Biochemist: The target is an Imm33-like domain-containing protein, with this sequence: MADDPAALRTQQEALCARHGLQAVEPEEMVAVAMSTLGRMPIYGTRIALSEGDNVSWFFHCGEYSDADDFYQPLHAAHLSTYLPSVLPYLRLPPGARFIIDAAGYEDIWMA

The starting binder is: MKKTKKERFREELKEALEKYEDNPLEFAKFVLKKMGLSPKNLESFKKAHRYIFENFPDISGEVMTLFIKGERKIIKLLEKQ

The two are predicted to dock like this:
């Protein structure tokens, strides 16, 4: 599970393969709307990295906000503590989007 | 000042959230009808989810929570013999 990196990587790669997508290594940092944790659904968005950027993944729960401080940087290693449900999706390539909830809803697509 | 088609749909979604608060089935049917999508086509639900997330992110949590409940009810109806 989260403390077995090889098992997690295998799960992430299998998810990408099931969708016909090439797995892409996640960055060490992600962006999380920490104030939204605990709400549903959970949304993930992976953008293409621009020069100088080190975050491609953006996660929020429930309602999105345009506030400048909506997202906070989070080391991906801490996702197992704060938002473990997104871990299987981390290797989806840039352009990926997903929506999940606590009852097993899952939708993954490329924007 | 005219509202765009997209802005009108956003306002209709907000009104429908209130109108159908206790009726997720009718909410989901309303959304699909407004988008010209069939509730008998399971891909319709994914198209609606993606559109709402991409275009109305500020209300998407509330809309999607109710819509997913309605979707589950529609799917159960389609699965009955």
């Amino acid at each position: 599970m989260a403390d077995d990196p090889a098992a997690l990587r295998t799960q992430q790669e299998a998810l990408c393969a099931r969708h016909g997508l090439q797995a892409v290594e996640p960055e060490e940092m992600v962006a999380v709307a920490m104030s939204t944790l605990g709400r549903m659904p959970i949304y993930g968005t992976r953008i293409a990295l621009s020069e100088g950027d080190n975050v491609s993944w953006f996660f929020h729960c429930g309602e999105y906000s345009d506030a400048d401080d909506f997202y906070q940087p989070l080391h991906a290693a801490h996702l197992s503590t704060y938002l473990p449900s997104v871990l299987p999706y981390l290797r989806l390539p840039p352009g990926a989007r997903f929506i999940i909830d606590a009852a097993g809803y899952e939708d993954i697509w490329m924007a | 000042m005219k509202k765009t088609k997209k802005e009108r749909f956003r306002e209709e979604l907000k009104e429908a959230l209130e109108k159908y608060e206790d009726n997720p089935l009718e909410f989901a049917k309303f959304v699909l009808k407004k988008m010209g999508l069939s509730p008998k086509n399971l891909e319709s639900f994914k198209k609606a989810h993606r559109y709402i997330f991409e275009n109305f992110p500020d209300i998407s949590g509330e809309v999607m929570t109710l819509f997913i409940k309605g979707e589950r009810k529609i799917i159960k109806l389609l699965e009955k013999q």

Structural biologist: All the structures and binding effects we discuss are computed predictions, not measurements.

Biochemist: In the first round, would p.Asp58His with p.Glu71Val hurt how the binder sticks to the target?

Structural biologist: No, the prediction shows no real effect. The starting design has no reliably placed binding pose. In the variant, the binder's loop residue His58 only grazes target Glu63, Tyr64 and Asp66, and its Val71, in helix 4, finds no lasting partner. The starting design remains the incumbent, the best so far, on which the next round builds.

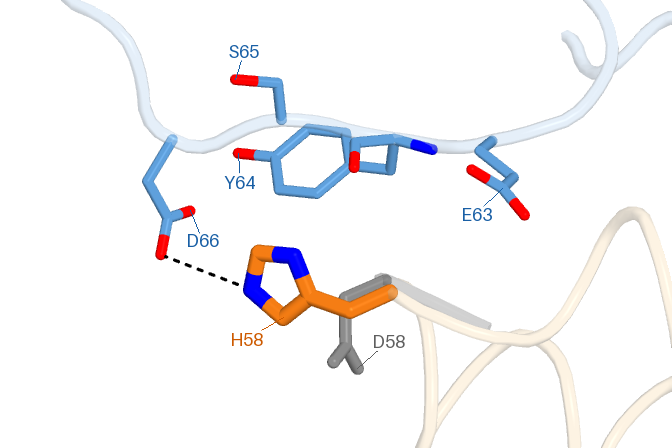
Binder substitution p.Asp58His, with the old side chain gray, the new one orange, and target Glu63, Tyr64, Ser65 and Asp66 blue. These views use one predicted model apiece and draw its polar contacts as dashes; a bond that most other predictions lack is treated as absent in the text.

Biochemist: Does p.Glu54Phe weaken or strengthen the binder's grip?

Structural biologist: It weakens the predicted grip and is dropped. An acid in helix 3 becomes an aromatic ring, but neither version settles into a convincing pose, so contacts can't explain why.

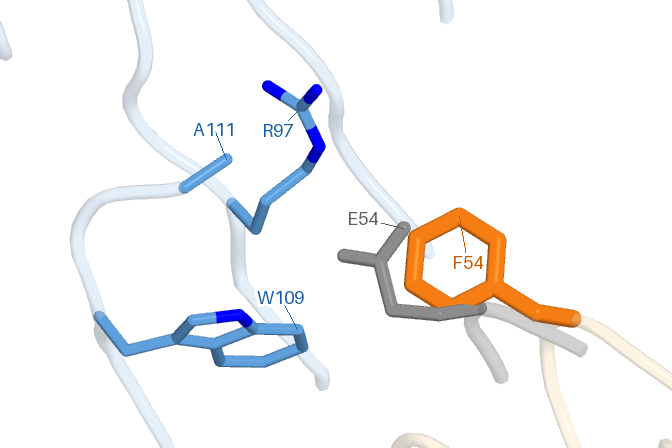
Substitution p.Glu54Phe with target Arg97, Trp109 and Ala111.

Biochemist: Does the variant with p.Glu62Ser and p.Glu71Met lose affinity?

Structural biologist: No, it gains predicted affinity and becomes the incumbent. A defined pose now appears. In binder helix 4, Ser62 hydrogen-bonds to target Glu63 through both backbone and side chain, while the binder's Met71 rests against target Tyr105. Serine plausibly avoids repulsion between acids, and methionine offers the ring a nonpolar partner, but their contributions can't be separated.

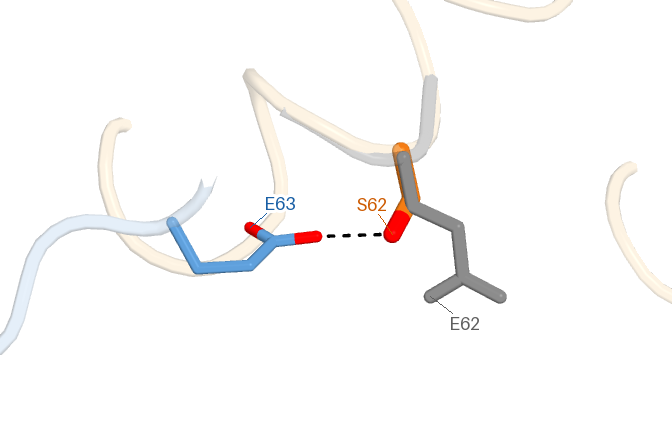
Substitution p.Glu62Ser with target Glu63.

Biochemist: Do p.Ile59Trp and p.Ser62Tyr make it bind better?

Structural biologist: No, predicted binding is far worse, so the incumbent stays. The binder's loop residue Ile59 skims target Glu63, the same acid its Ser62 bonds to. With large rings at both positions, no dependable pose remains. Crowding is a possible cause, and either substitution could be responsible.

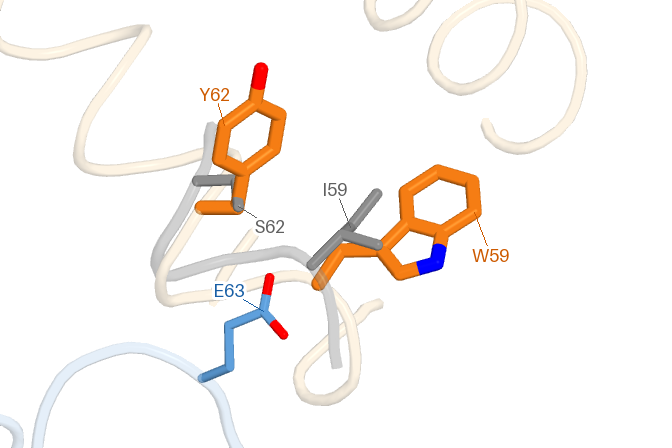
Substitutions p.Ser62Tyr and p.Ile59Trp with target Glu63.

Biochemist: Would p.Lys46His with p.Pro57Ala hurt binding?

Structural biologist: Yes, the pair is predicted to hurt, and neither is kept. In binder helix 3, Lys46 lies against target Asp107, whereas histidine packs and hydrogen-bonds with both Asp107 and Tyr105. In the binder's loop, Ala57 preserves proline's packing and backbone hydrogen bond with target Tyr64. These contacts don't explain the decline, a reminder that extra contacts needn't improve a design.

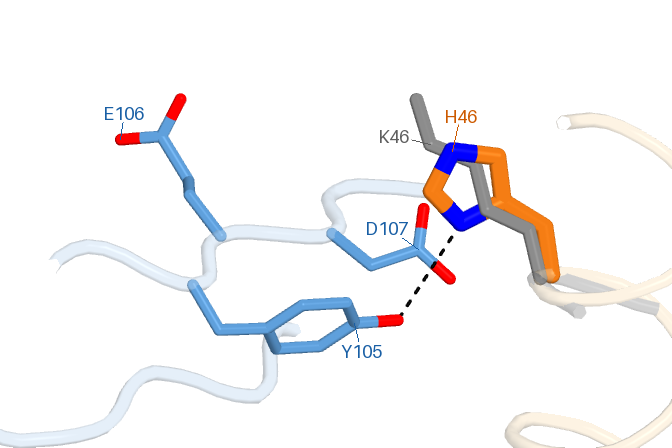
Substitution p.Lys46His with target Tyr105, Glu106 and Asp107.

Biochemist: Is the grip weaker or stronger with p.Met64Phe?

Structural biologist: Far stronger in the prediction, making this the new incumbent. Methionine at this helix 4 position touches target Pro41; phenylalanine keeps that contact and also reaches target Asp101 and Tyr105. Meanwhile, binder His49 leaves target Tyr105 and hydrogen-bonds to target Tyr43. The substitution comes alone, so it earns the credit. A broad, rigid ring probably fits well between the proline and tyrosine rings.

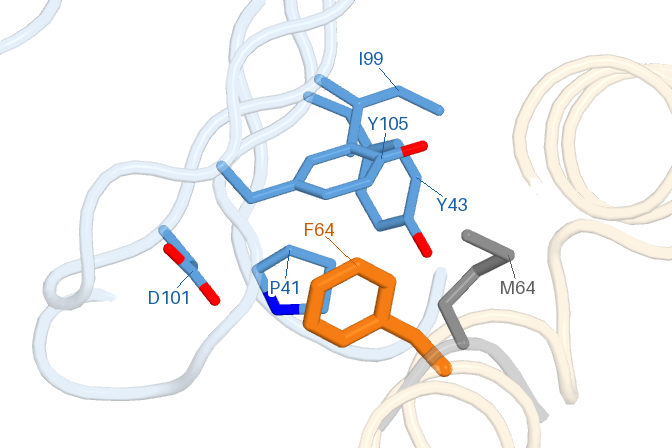
Substitution p.Met64Phe with target Pro41, Tyr43, Ile99, Asp101 and Tyr105.

Biochemist: Is affinity lost with p.Phe64Leu and p.Arg72Met?

Structural biologist: Yes, a large loss is predicted, and the incumbent stands. Binder Leu64 meets target Tyr43 instead of Pro41, Asp101 and Tyr105. Further along helix 4, Met72 replaces arginine's faint contact with target Asp101 and Ala103 with packing against Tyr105. Binder His49 and Ser60 lose their hydrogen bonds to target Tyr43, the histidine turning to target Tyr105 and Asp107. Losing the ring is a likely cause, though this round doesn't isolate it.

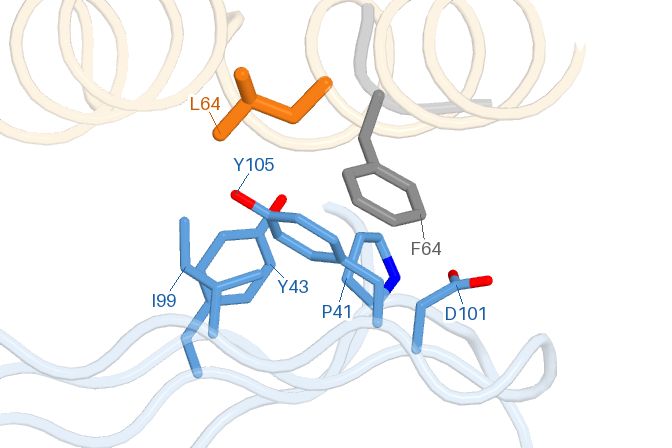
Substitution p.Phe64Leu with target Pro41, Tyr43, Ile99, Asp101 and Tyr105.

Biochemist: Does p.Phe64Ile alone improve binding?

Structural biologist: No, modelled binding is far worse, so phenylalanine stays. Isoleucine touches target Pro41 and Tyr43 but misses Asp101 and Tyr105. Again, binder His49 and Ser60 give up their bonds to target Tyr43, and the histidine shifts to target Tyr105 and Asp107. Being hydrophobic seems insufficient here without the ring's shape and reach.

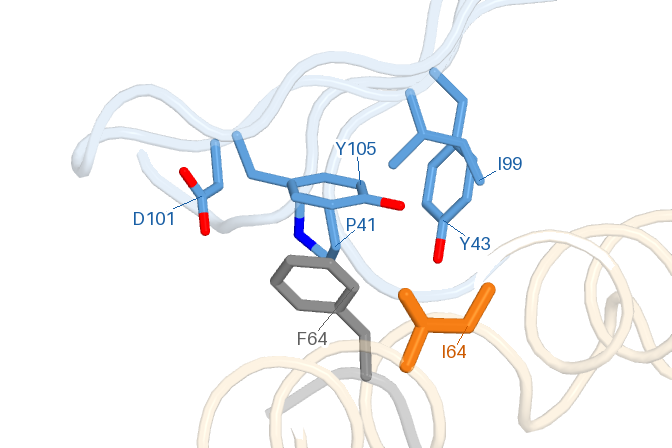
Substitution p.Phe64Ile with target Pro41, Tyr43, Ile99, Asp101 and Tyr105.

Biochemist: Would p.His49Ile with p.Phe53Trp hurt how it sticks?

Structural biologist: No, they're predicted to help, and both join the incumbent. In binder helix 3, Trp53 retains phenylalanine's contacts with target Tyr43, His60, Ile99 and Trp109 and adds Arg97. Binder Ile49 packs against target Tyr105, giving up histidine's hydrogen bond to Tyr43 and packing with Tyr43 and Ile99. The backbone of binder Gly61 also gains a hydrogen bond to target Glu63. The larger indole may cover the target's strands more fully while isoleucine suits the tyrosine ring, but neither is tested alone.

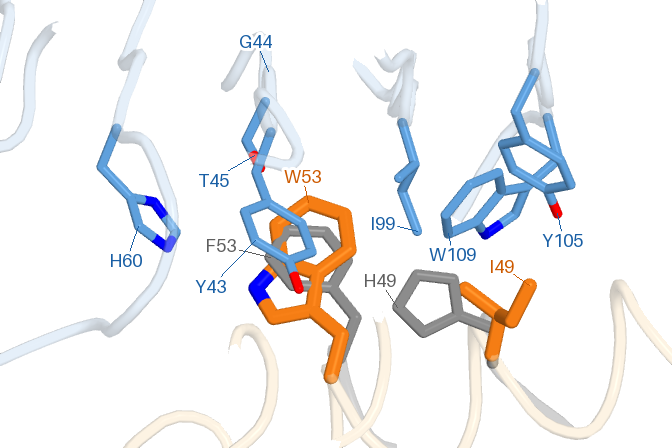
Substitutions p.Phe53Trp and p.His49Ile with target residues including Tyr43, His60, Ile99, Tyr105 and Trp109.

Biochemist: Does p.Ile68Val loosen or tighten the grip?

Structural biologist: Neither, the predicted grip is essentially unchanged, and the incumbent keeps isoleucine. That helix 4 side chain rests on target Tyr105, whereas the shorter valine only brushes Tyr105 and Asp101. Binder Phe64 gains contact with target Ile99, and binder Arg72 bonds to the backbone of target Ala103, but binder Glu54 loses its salt bridge to target Arg97. These changes may offset one another.

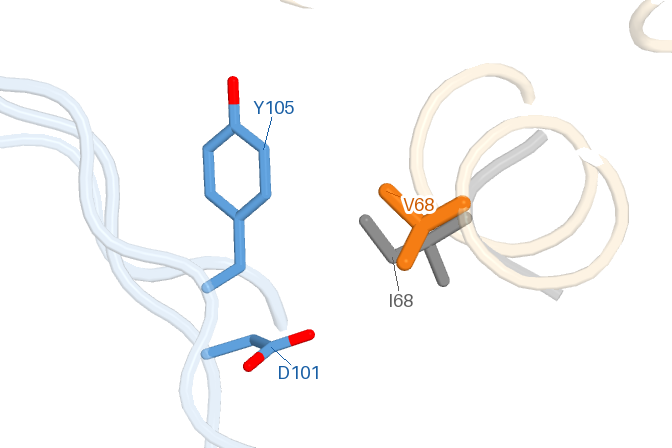
Substitution p.Ile68Val with target Asp101 and Tyr105.

Biochemist: Does the variant with p.Arg50Met and p.Phe64Leu lose affinity?

Structural biologist: Yes, predicted affinity falls sharply, and the pair is discarded. Binder Arg50, in helix 3, forms a salt bridge with target Asp107 and lies against target Trp109. Methionine can't supply that charge, and leucine removes the ring spanning target Pro41, Asp101 and Tyr105. The variant can't be placed reliably, and each substitution's share is unclear.

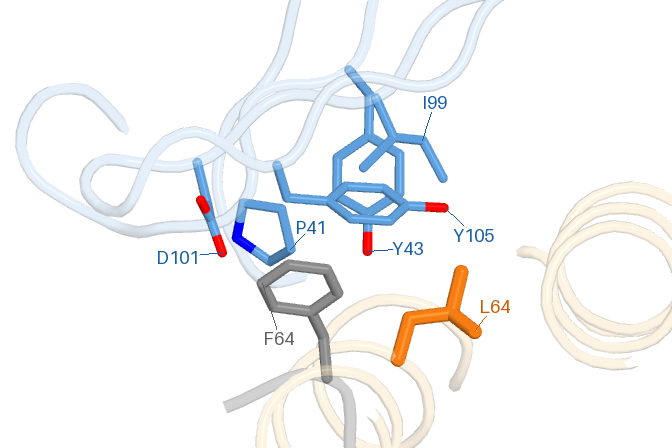
Substitution p.Phe64Leu with target Pro41, Tyr43, Ile99, Asp101 and Tyr105.

Biochemist: Does pairing p.Ile49Lys with p.Phe64Leu make it bind better?

Structural biologist: No, it's predicted to bind far worse, leaving the incumbent in place. Binder Ile49 and Phe64 both lean on target Tyr105, and replacing them leaves no trustworthy pose. Burying lysine's charge could be costly, but the missing ring might account for the loss by itself.

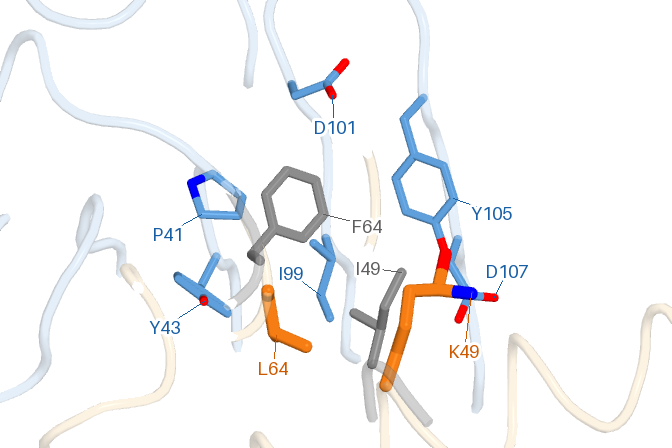
Substitutions p.Phe64Leu and p.Ile49Lys with target Pro41, Tyr43, Ile99, Asp101, Tyr105 and Asp107.

Biochemist: Would p.Ile49Ala with p.Arg50Gly hurt binding?

Structural biologist: Yes, severely in the prediction, so neither is carried forward. They strip away the side chains that meet target Tyr105, Asp107 and Trp109, and no clear pose survives even with binder Phe64 present. Glycine may also destabilize helix 3, so lost contacts needn't be the only cause.

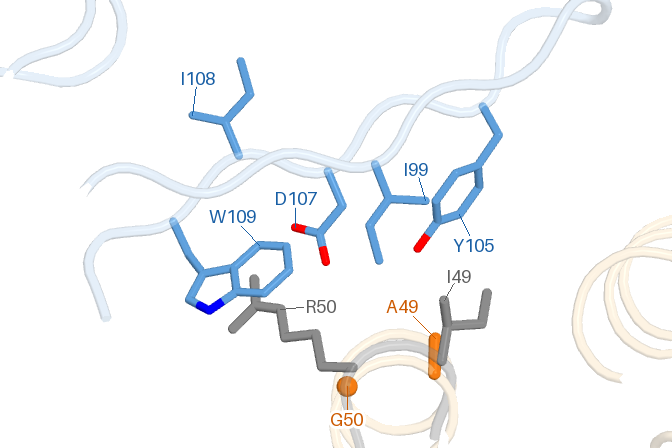
Substitutions p.Arg50Gly and p.Ile49Ala, laid onto the incumbent's pose, with target Ile99, Tyr105, Asp107, Ile108 and Trp109.

Biochemist: Do p.Lys46Arg and p.Phe64Ile weaken or strengthen the grip?

Structural biologist: They weaken the computed grip, and the incumbent holds. Binder Arg46 lies against target Asp107, as lysine does. Binder Ile64 keeps target Pro41 but trades Asp101 and Tyr105 for Tyr43, which probably drives the decline. New hydrogen bonds, from the backbone of binder Gly61 to target Tyr43 and from binder Arg72 to the backbone of target Ala103, apparently don't compensate.

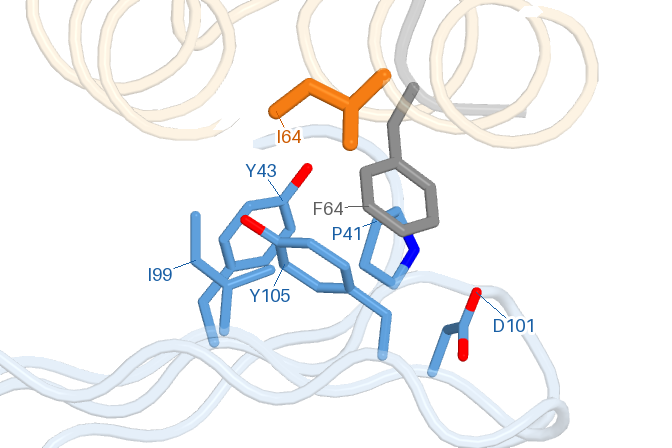
Substitution p.Phe64Ile with target Pro41, Tyr43, Ile99, Asp101 and Tyr105.

Biochemist: Does combining p.Phe64Val and p.Met71Ile cost affinity?

Structural biologist: Yes, the predicted cost is large, and both are rejected. Binder Val64 retains only target Pro41, and binder Ile71 loses methionine's contact with target Tyr105 without a stable replacement. Binder Thr65 does gain a hydrogen bond to the backbone of target Met40. Both new side chains branch near the backbone, which may limit their reach and suit helix 4 less well.

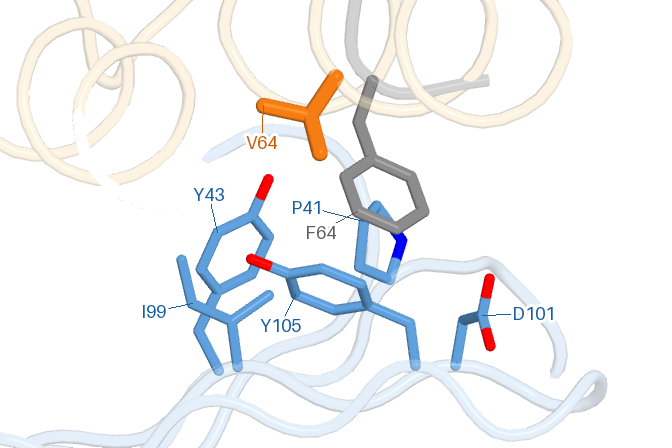
Substitution p.Phe64Val with target Pro41, Tyr43, Ile99, Asp101 and Tyr105.

Biochemist: Does binding improve with p.Gly61Ser and p.Phe64Arg?

Structural biologist: No, it's predicted to be far worse, so the incumbent is unchanged. Early in binder helix 4, Gly61 uses its backbone to hydrogen-bond with target Gly62 and Glu63; serine merely rests against Glu63. Binder Arg64 packs and hydrogen-bonds with target Tyr43, abandoning phenylalanine's partners. Binder Trp53 loses target Tyr43 and Ile99, and binder Pro57 loses its backbone bond to target Tyr64, although binder Glu54 gains a bond to target Trp109. Added bulk, added charge or both seem to unsettle the wider interface.

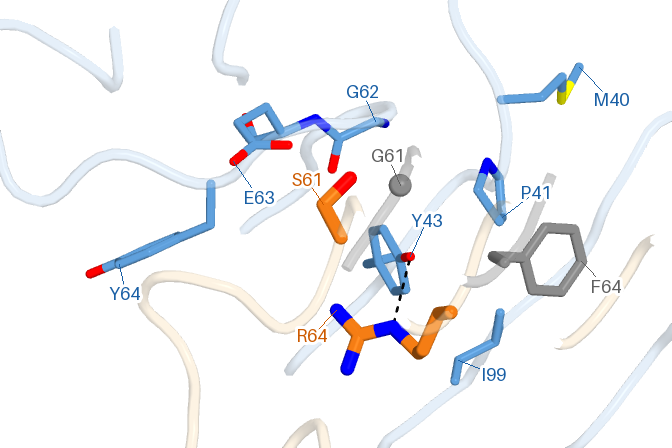
Substitutions p.Phe64Arg and p.Gly61Ser with target residues including Pro41, Tyr43, Gly62, Glu63 and Tyr64.

Biochemist: Which design is best overall?

Structural biologist: The incumbent from round nine, carrying p.His49Ile, p.Phe53Trp, p.Glu62Ser, p.Met64Phe and p.Glu71Met. It has a confidently modelled interface and is predicted to bind far better than the start.

Its sequence is: MKKTKKERFREELKEALEKYEDNPLEFAKFVLKKMGLSPKNLESFKKAIRYIWENFPDISGSVFTLFIKGMRKIIKLLEKQ

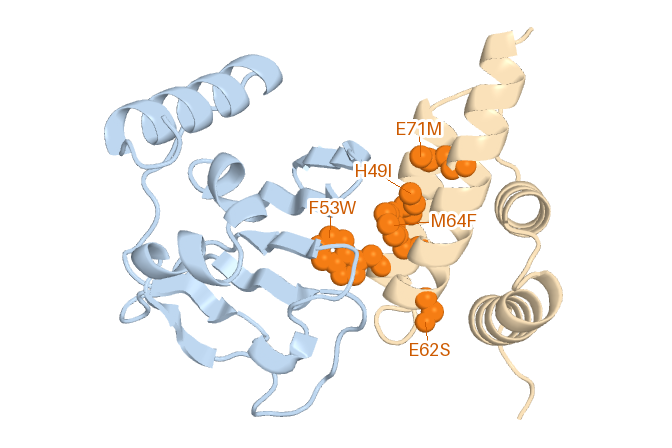
The whole final complex, with the target pale blue, the binder pale orange and side chains that differ from the start as orange spheres.

Biochemist: What does this target want from a binder?

Structural biologist: The predictions most clearly favor phenylalanine at binder position 64, spanning target Pro41, Asp101 and Tyr105. With evidence mostly from paired substitutions, they also favor tryptophan at 53 across the target's strands, and nonpolar side chains at 49, 68 and 71 around target Tyr105, with valine tolerated at 68.

Around that core, the favored design forms salt bridges from binder Arg50, Glu54 and Arg72 to target Asp107, Arg97 and Asp101, respectively. Binder Pro57 meets target Tyr64, and the binder's small Ser60, Gly61 and Ser62 present backbone hydrogen bonds to target Glu63.

The predictions argue against aliphatic side chains at binder position 64. Less certainly, because these changes come in pairs, they disfavor arginine there, bulky rings at 59 and 62, and trimming away the side chains at 49 and 50.